Designing a nanobody against a Bifidobacterium MmyB-like regulator

This site mixes greasy leucine, valine and phenylalanine side chains with positively charged arginines, spread over helices, strands and a loop. A binder has to cover the nonpolar surface while accommodating the charges and exposed backbone beside it. The target is the MmyB-like transcription regulator ligand binding domain-containing protein from Bifidobacterium, possibly just one domain of it. All structures and binding effects here are computed, and none has been tested by experiment.

Target sequence: MEFQPMIHPRIHRTHPDIDQQDILEVWRNALVSAPVINSQGSRKVWLTLGFDGQGRLMELASVNDDARLWMVFHAMTPPSRKTLREFLTRGRD

Starting nanobody: QVQLVESGGGLVQAGGSLRLSCAASGSISSLVIMGWYRQAPGKERELVAAILIRRGSTYYADSVKGRFTISRDNAKNTVYLQMNSLKPEDTAVYYCAAIDYVDGEDYWGQGTQVTVSS

Predicted complex (target, then binder):
């Protein structure tokens, strides 16, 4: 069961070229998502990499307070070098 | 520096097939994604398909799902686009693209023409 995420309104305010629909396209069609645990190990952030409807490669960061409530709190295009490196090294299995 | 060389374009009748190839060379160890874009005359460039190099995860535009398949030969650093059940609306210049995280560079091939006649 997939649920549409909540999208933090700050994203569009700080990135006017990224609309909620752009983020939803990446979410629906993600190439890959992987968890990243902060240095304190208490909360998972999920990094997602995918293409929006304009063909832009985009990174998303999200949290999930339970299995069905997702919040996307960060979006960026093009993705950061850190995000790209993460997926370069994690795809082997 | 990454160089991308496309091949395999041409003229084909509707319902036919073509296979495009894109060979990557140079400093390719930092490539994350390779893929195909296309552009028809008078239209904006659109993403067709992409593959995450290490994981093999794929993306397809809705217009090509079930007809096109992207694949990759790790030993040759080559990405393929198998195009089946071609339609006149698939007519475009197809560009190979690659994404590199180290230099922040997007790399593009010169493009190969695909023409589908009815």
């Amino acid at each position: 069961m997939e649920f549409q995420p909540m999208i933090h309104p700050r994203i569009h305010r700080t990135h006017p070229d990224i609309d909620q629909q752009d983020i939803l396209e990446v979410w629906r069609n993600a190439l890959v998502s992987a968890p990243v645990i902060n240095s304190q190990g208490s909360r998972k952030v999920w990094l997602t990499l995918g293409f929006d409807g304009q063909g832009r490669l985009m990174e998303l960061a999200s949290v999930n307070d339970d299995a069905r409530l997702w919040m996307v709190f960060h979006a960026m295009t093009p993705p950061s070098r850190k995000t790209l490196r993460e997926f370069l090294t994690r795809g082997r299995d | 520096q990454v160089q991308l060389v496309e091949s395999g374009g041409g003229l084909v009748q509707a319902g036919g097939s073509l296979r495009l190839s894109c060979a990557a060379s140079g400093s390719i160890s930092s490539l994350v994604i390779m893929g195909w874009y296309r552009q028809a005359p008078g239209k904006e460039r659109e993403l067709v398909a992409a593959i995450l190099i290490r994981r093999g995860s794929t993306y397809y535009a809705d217009s090509v799902k079930g007809r096109f398949t992207i694949s990759r030969d790790n030993a040759k650093n080559t990405v393929y686009l198998q195009m089946n059940s071609l339609k006149p609306e698939d007519t475009a210049v197809y560009y190979c693209a690659a994404i590199d995280y180290v230099d922040g560079e997007d790399y593009w091939g010169q493009g190969t023409q695909v023409t589908v006649s009815s």

Numbering is sequential along each chain, not by an antibody scheme. Mutations are always in the binder, and the starting nanobody is the initial running best.

What does R55Y in CDR2 do? Result: Predicted binding is about the same. Tyrosine lies against target V32 and G91, as arginine did, and also reaches target R90. Either long side chain seems able to cover this patch.

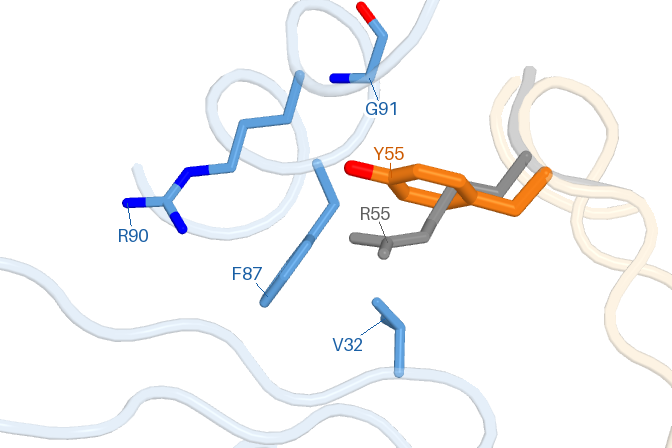
R55Y near target V32, F87, R90 and G91, with the old side chain gray, the new one orange and target residues blue. Throughout, dashed lines are the polar contacts of just the one model drawn; the description keeps to bonds found in a majority of the models.

How do A50V and S57G in CDR2 compare with the running best? Result: The design ranks about level. Valine keeps alanine's contact with target F51, while glycine gives up serine's packing and backbone hydrogen bond at target L31. Contacts shift elsewhere, including a new hydrogen bond from binder R55 to the target F87 backbone, which may compensate.

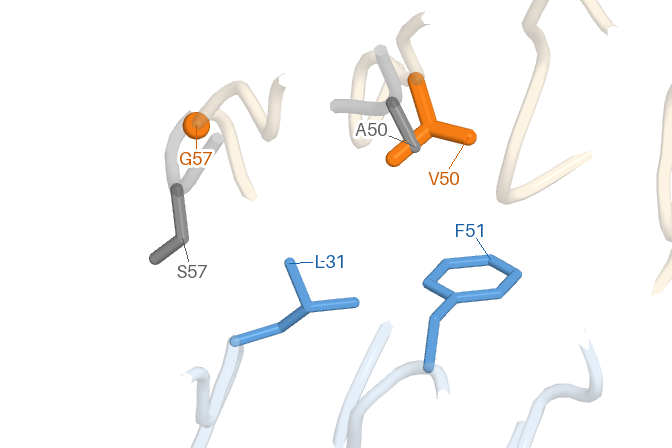
A50V and S57G with target L31 and F51.

What follows from L52S in CDR2 with Y101D in CDR3? Result: Predicted binding is weaker. Leucine had rested on target V32, and tyrosine on target L84, R85 and L88. The variant cannot be placed reliably, but shrinking both to small polar residues plausibly removes nonpolar cover.

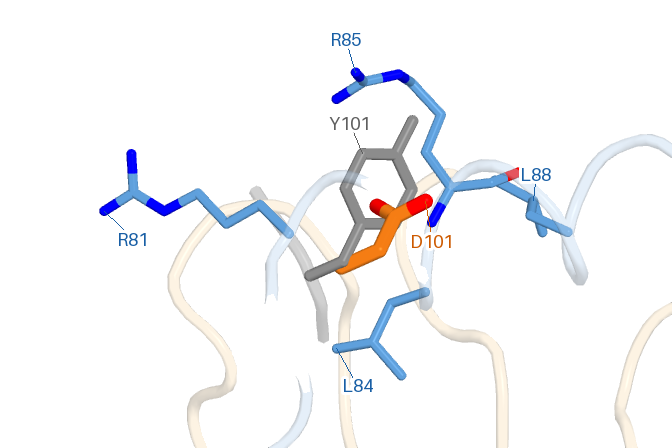
Y101D, overlaid on the earlier design's pose, with target R81, L84, R85 and L88.

How does CDR2 respond to R54G and Y59F? Result: Predicted affinity is essentially unchanged. Glycine loses arginine's hydrogen bond to the target L88 backbone and its packing on target L88, G91 and R92, but also removes a positive charge near R92, so the effects may cancel. Phenylalanine still meets target N29 and F51, suggesting the tyrosine hydroxyl is dispensable.

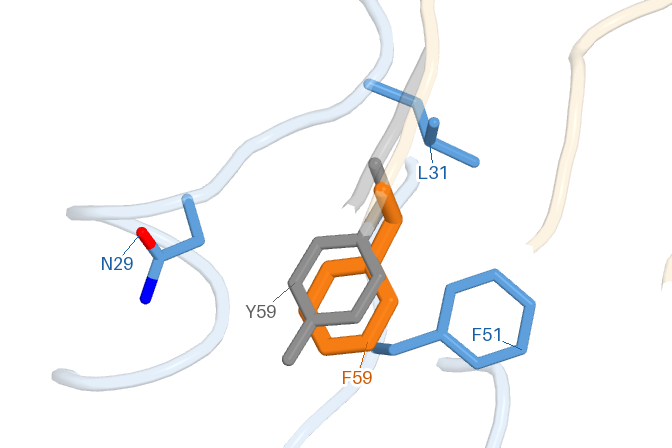
Y59F with target N29, L31 and F51.

What about D100P and D103Y in CDR3? Result: The ranking holds steady. Before and after, position 100 only grazes target L84 and position 103 only grazes target R81. Binder Y59 picks up target L31, without evident benefit.

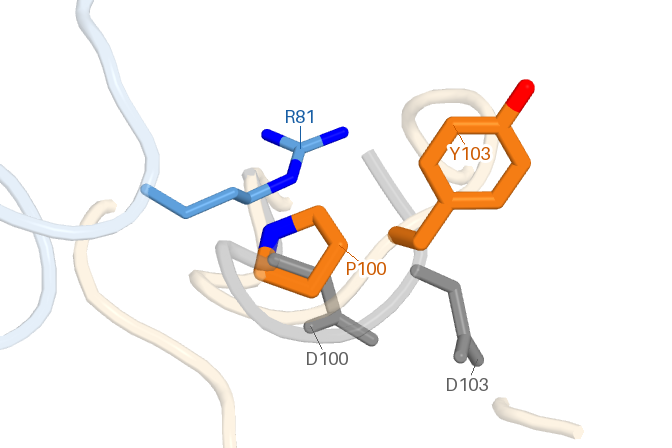
D100P and D103Y with target R81.

Does G104A in CDR3 matter? Result: Predicted binding stays much the same. Neither glycine nor alanine makes lasting contact with the target in this design.

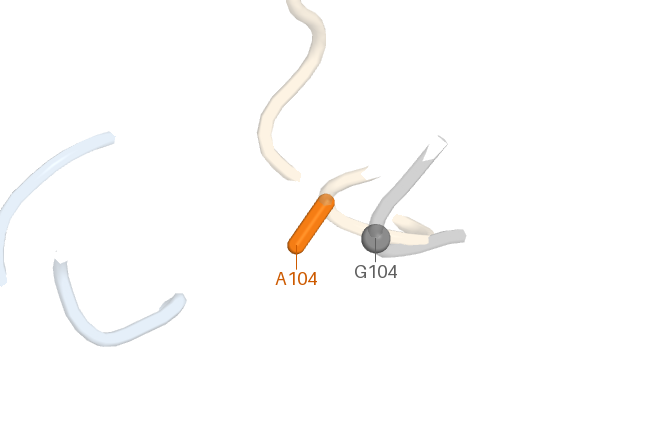
G104A, with no target residue close enough to draw.

How does S29Y in CDR1 fare with V102T in CDR3? Result: It is a comparable predicted binder. Tyrosine, like serine, merely brushes target L88. Position 102 goes from skimming target R81 to bonding with it through the binder's backbone, and binder I99 gains target L84, yet these additions bring no clear gain.

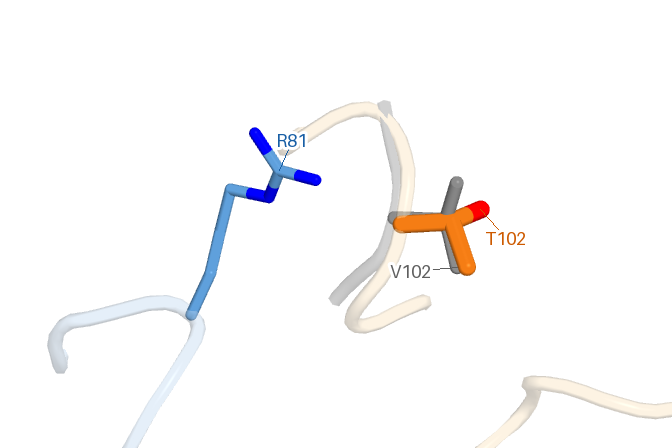
V102T with target R81.

What is the effect of S57R in CDR2? Result: Predicted affinity hardly moves. Arginine preserves both the packing on target L31 and the hydrogen bond to its backbone, so this position appears to have room for a long polar side chain.

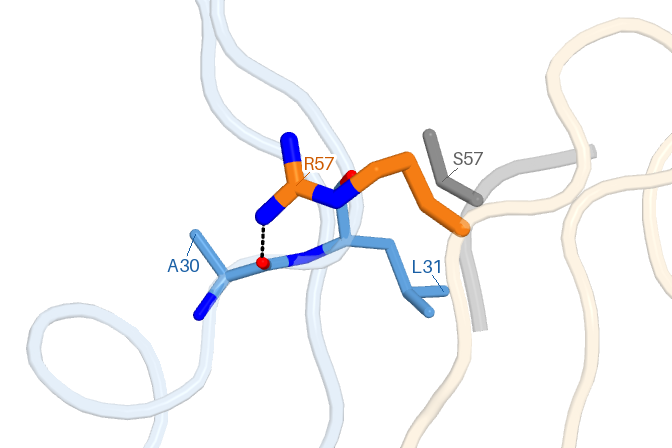
S57R with target A30 and L31.

Where does L31I in CDR1 with R54S in CDR2 rank? Result: It ranks higher and becomes the running best. Binder position 31 remains at the fringe of target L88, while binder I33 gains target L31. Serine trades arginine's contacts for a hydrogen bond to the target F87 backbone and ends the like-charge pairing with target R92. Relieving repulsion while retaining a hydrogen bond, which glycine could not do, may explain the gain, though neither mutation is tested alone.

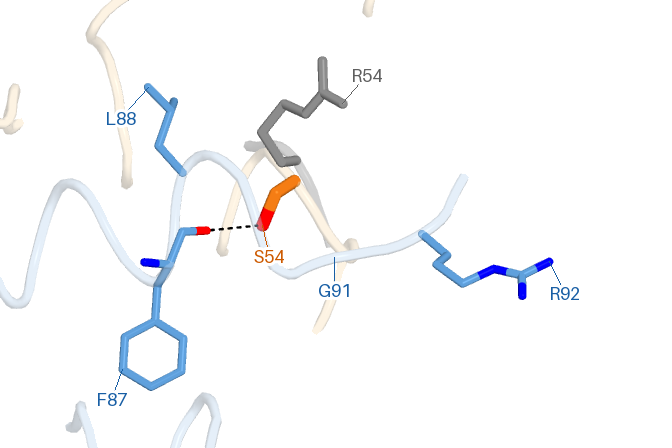
R54S with target F87, L88, G91 and R92.

What happens with V32F in CDR1 and Y59E in CDR2? Result: Predicted binding is far weaker. Binder V32 had sat against target L84, and Y59 against target N29 and F51. No dependable pose emerges. The phenyl ring may crowd the helix, or glutamate may be a poor replacement for a ring beside F51.

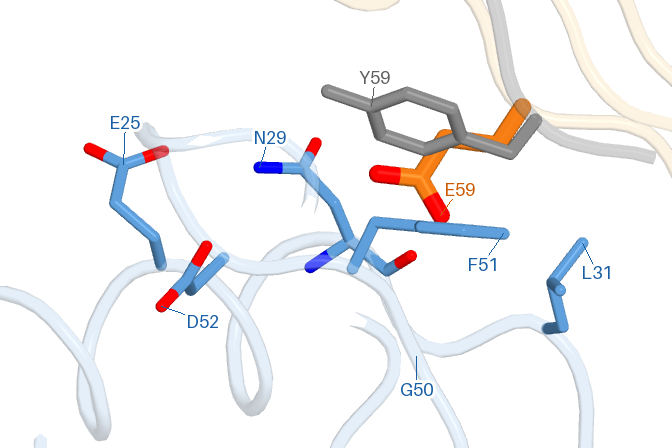
Y59E with target E25, N29, L31, G50, F51 and D52.

Does V102F in CDR3 change anything? Result: The design ranks alongside the running best. Valine by now also has the hydrogen bond to target R81, and phenylalanine keeps it. Because the bond uses the binder's backbone, side chain identity probably matters little.

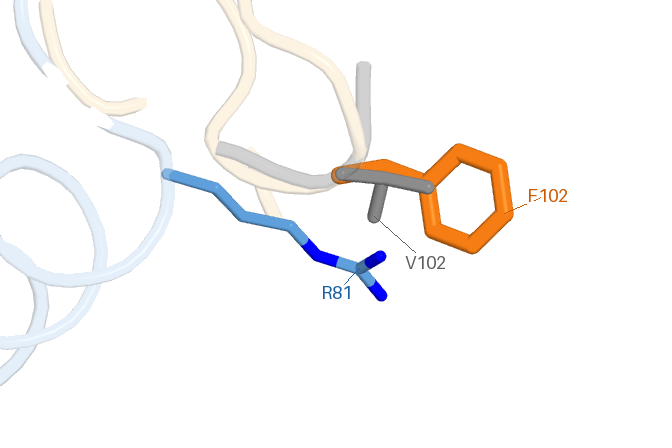
V102F with target R81.

How does CDR2 take L52F with S57L? Result: This is a much poorer predicted binder, and its position on the target is uncertain. Leucine 52 had met target V32, and serine 57 had bonded to the target L31 backbone. Since position 57 tolerates glycine and arginine, crowding by F52 is a reasonable suspect, although L57 in the binder could also be responsible.

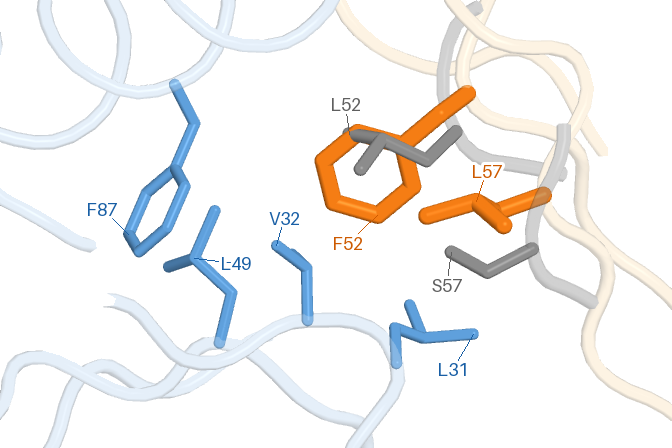
L52F and S57L with target L31, V32, L49 and F87.

What does Y101H in CDR3 do? Result: Predicted affinity is similar. Histidine covers target L84, R85 and L88 just as tyrosine does, suggesting that a smaller flat ring is enough.

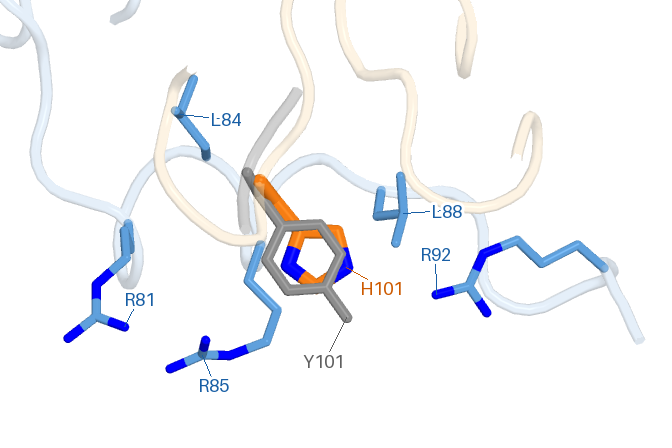
Y101H with target R81, L84, R85, L88 and R92.

What if R55Y in CDR2 and G104A in CDR3 are combined? Result: Predicted binding is stronger, and both carry forward in the running best. Tyrosine keeps target V32 and G91 and adds target F87, a natural partner for an aromatic ring, while alanine comes just within reach of target R81. Binder S54 gains target G91 and the binder S29 backbone bonds to target R92, though binder I33 leaves target L31. Each mutation was neutral in the starting nanobody, so the benefit may depend on their pairing or on the L31I and R54S background.

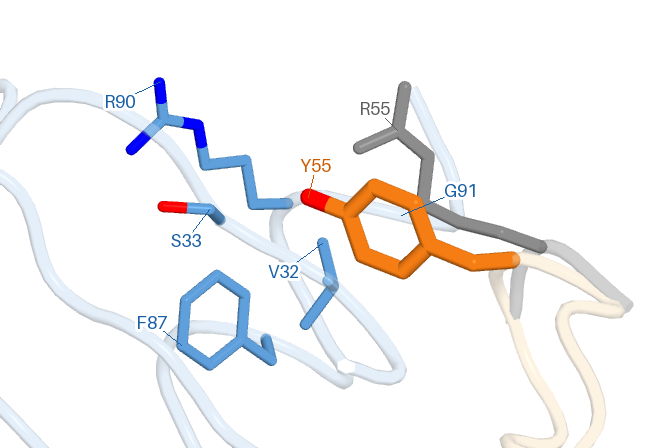
R55Y with target V32, S33, F87, R90 and G91.

How does I31M in CDR1 do with Y101Q in CDR3? Result: Predicted affinity is lower. Methionine stays marginal to target L88. Glutamine retains target L84 and R85 and bonds to the target R81 backbone, but loses target L88, as does binder V32. Uncovering that leucine may cost more than the hydrogen bond returns.

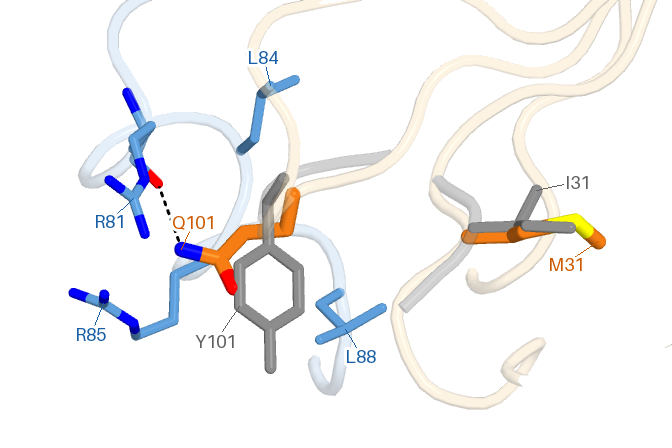
Y101Q and I31M with target R81, L84, R85 and L88.

What comes of S54Q and Y55V in CDR2? Result: The design ranks far lower. Glutamine lies along target L88, G91 and R92 but lacks serine's bond to the target F87 backbone. Valine loses target V32 and F87 and scarcely reaches G91. Binder V32 also leaves target L88, and a new backbone bond from binder Y101 to target R81 apparently cannot offset these losses.

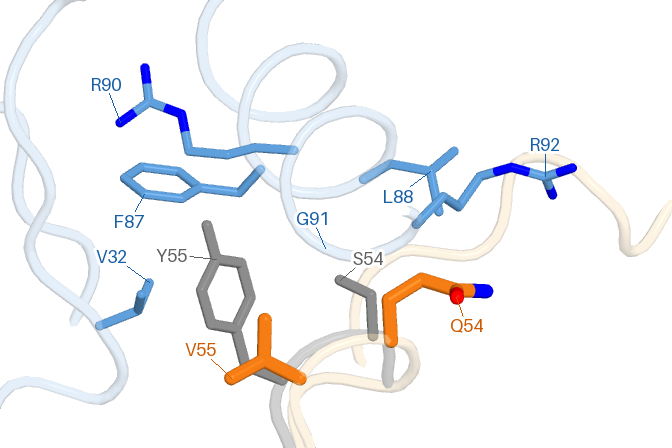
S54Q and Y55V with target V32, F87, L88, R90, G91 and R92.

What does D106W in CDR3 do? Result: It is a better predicted binder and becomes the running best. Aspartate had no persistent contact, whereas tryptophan settles against target F51 and L57. Binder I99 also gains target L84, and A104 packs against target R81. The large indole probably covers nonpolar surface that a short, charged side chain could not use.

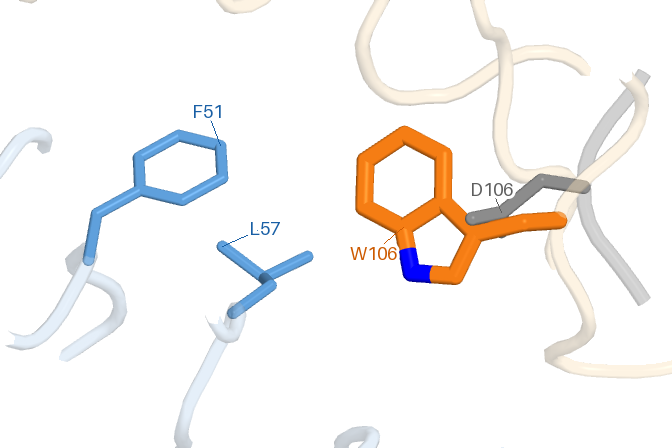
D106W with target F51 and L57.

This design is the overall best, carrying L31I, R54S, R55Y, G104A and D106W. It ranks far higher than the start, and its interface is modeled with confidence.

Final nanobody: QVQLVESGGGLVQAGGSLRLSCAASGSISSIVIMGWYRQAPGKERELVAAILISYGSTYYADSVKGRFTISRDNAKNTVYLQMNSLKPEDTAVYYCAAIDYVDAEWYWGQGTQVTVSS

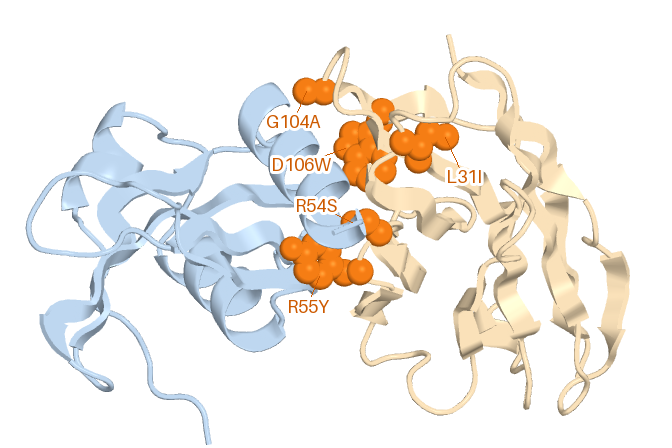
The final complex, with the target pale blue, the binder pale orange and side chains that differ from the start as orange spheres.

The predictions favor nonpolar cover on both the strands and the helix. On the strands, binder L47, A50, Y59 and W106 surround target F51, while binder I33, I99 and W106 meet target L57. Tryptophan at 106 is the clearest individual gain, and either tyrosine or phenylalanine appears to serve at 59. On the helix, the models favor compact binder V32 and a ring at 101, tyrosine or histidine, over target L84 and L88.

In CDR2, they favor leucine at 52 against target V32, a small hydrogen-bonding serine at 54 and tyrosine at 55 beside target F87. Binder Y37 and S57 bond to the backbone of target G55 and L31, respectively. Binder positions 100, 102 and 103 appear permissive.

The predictions argue against extra bulk at binder 32 or 52, shrinking 52 or 55, enlarging S54, and replacing the rings at 59 or 101 with acidic or flexible polar side chains. Each of these warnings comes from paired mutations, so the blame on any single position remains an inference.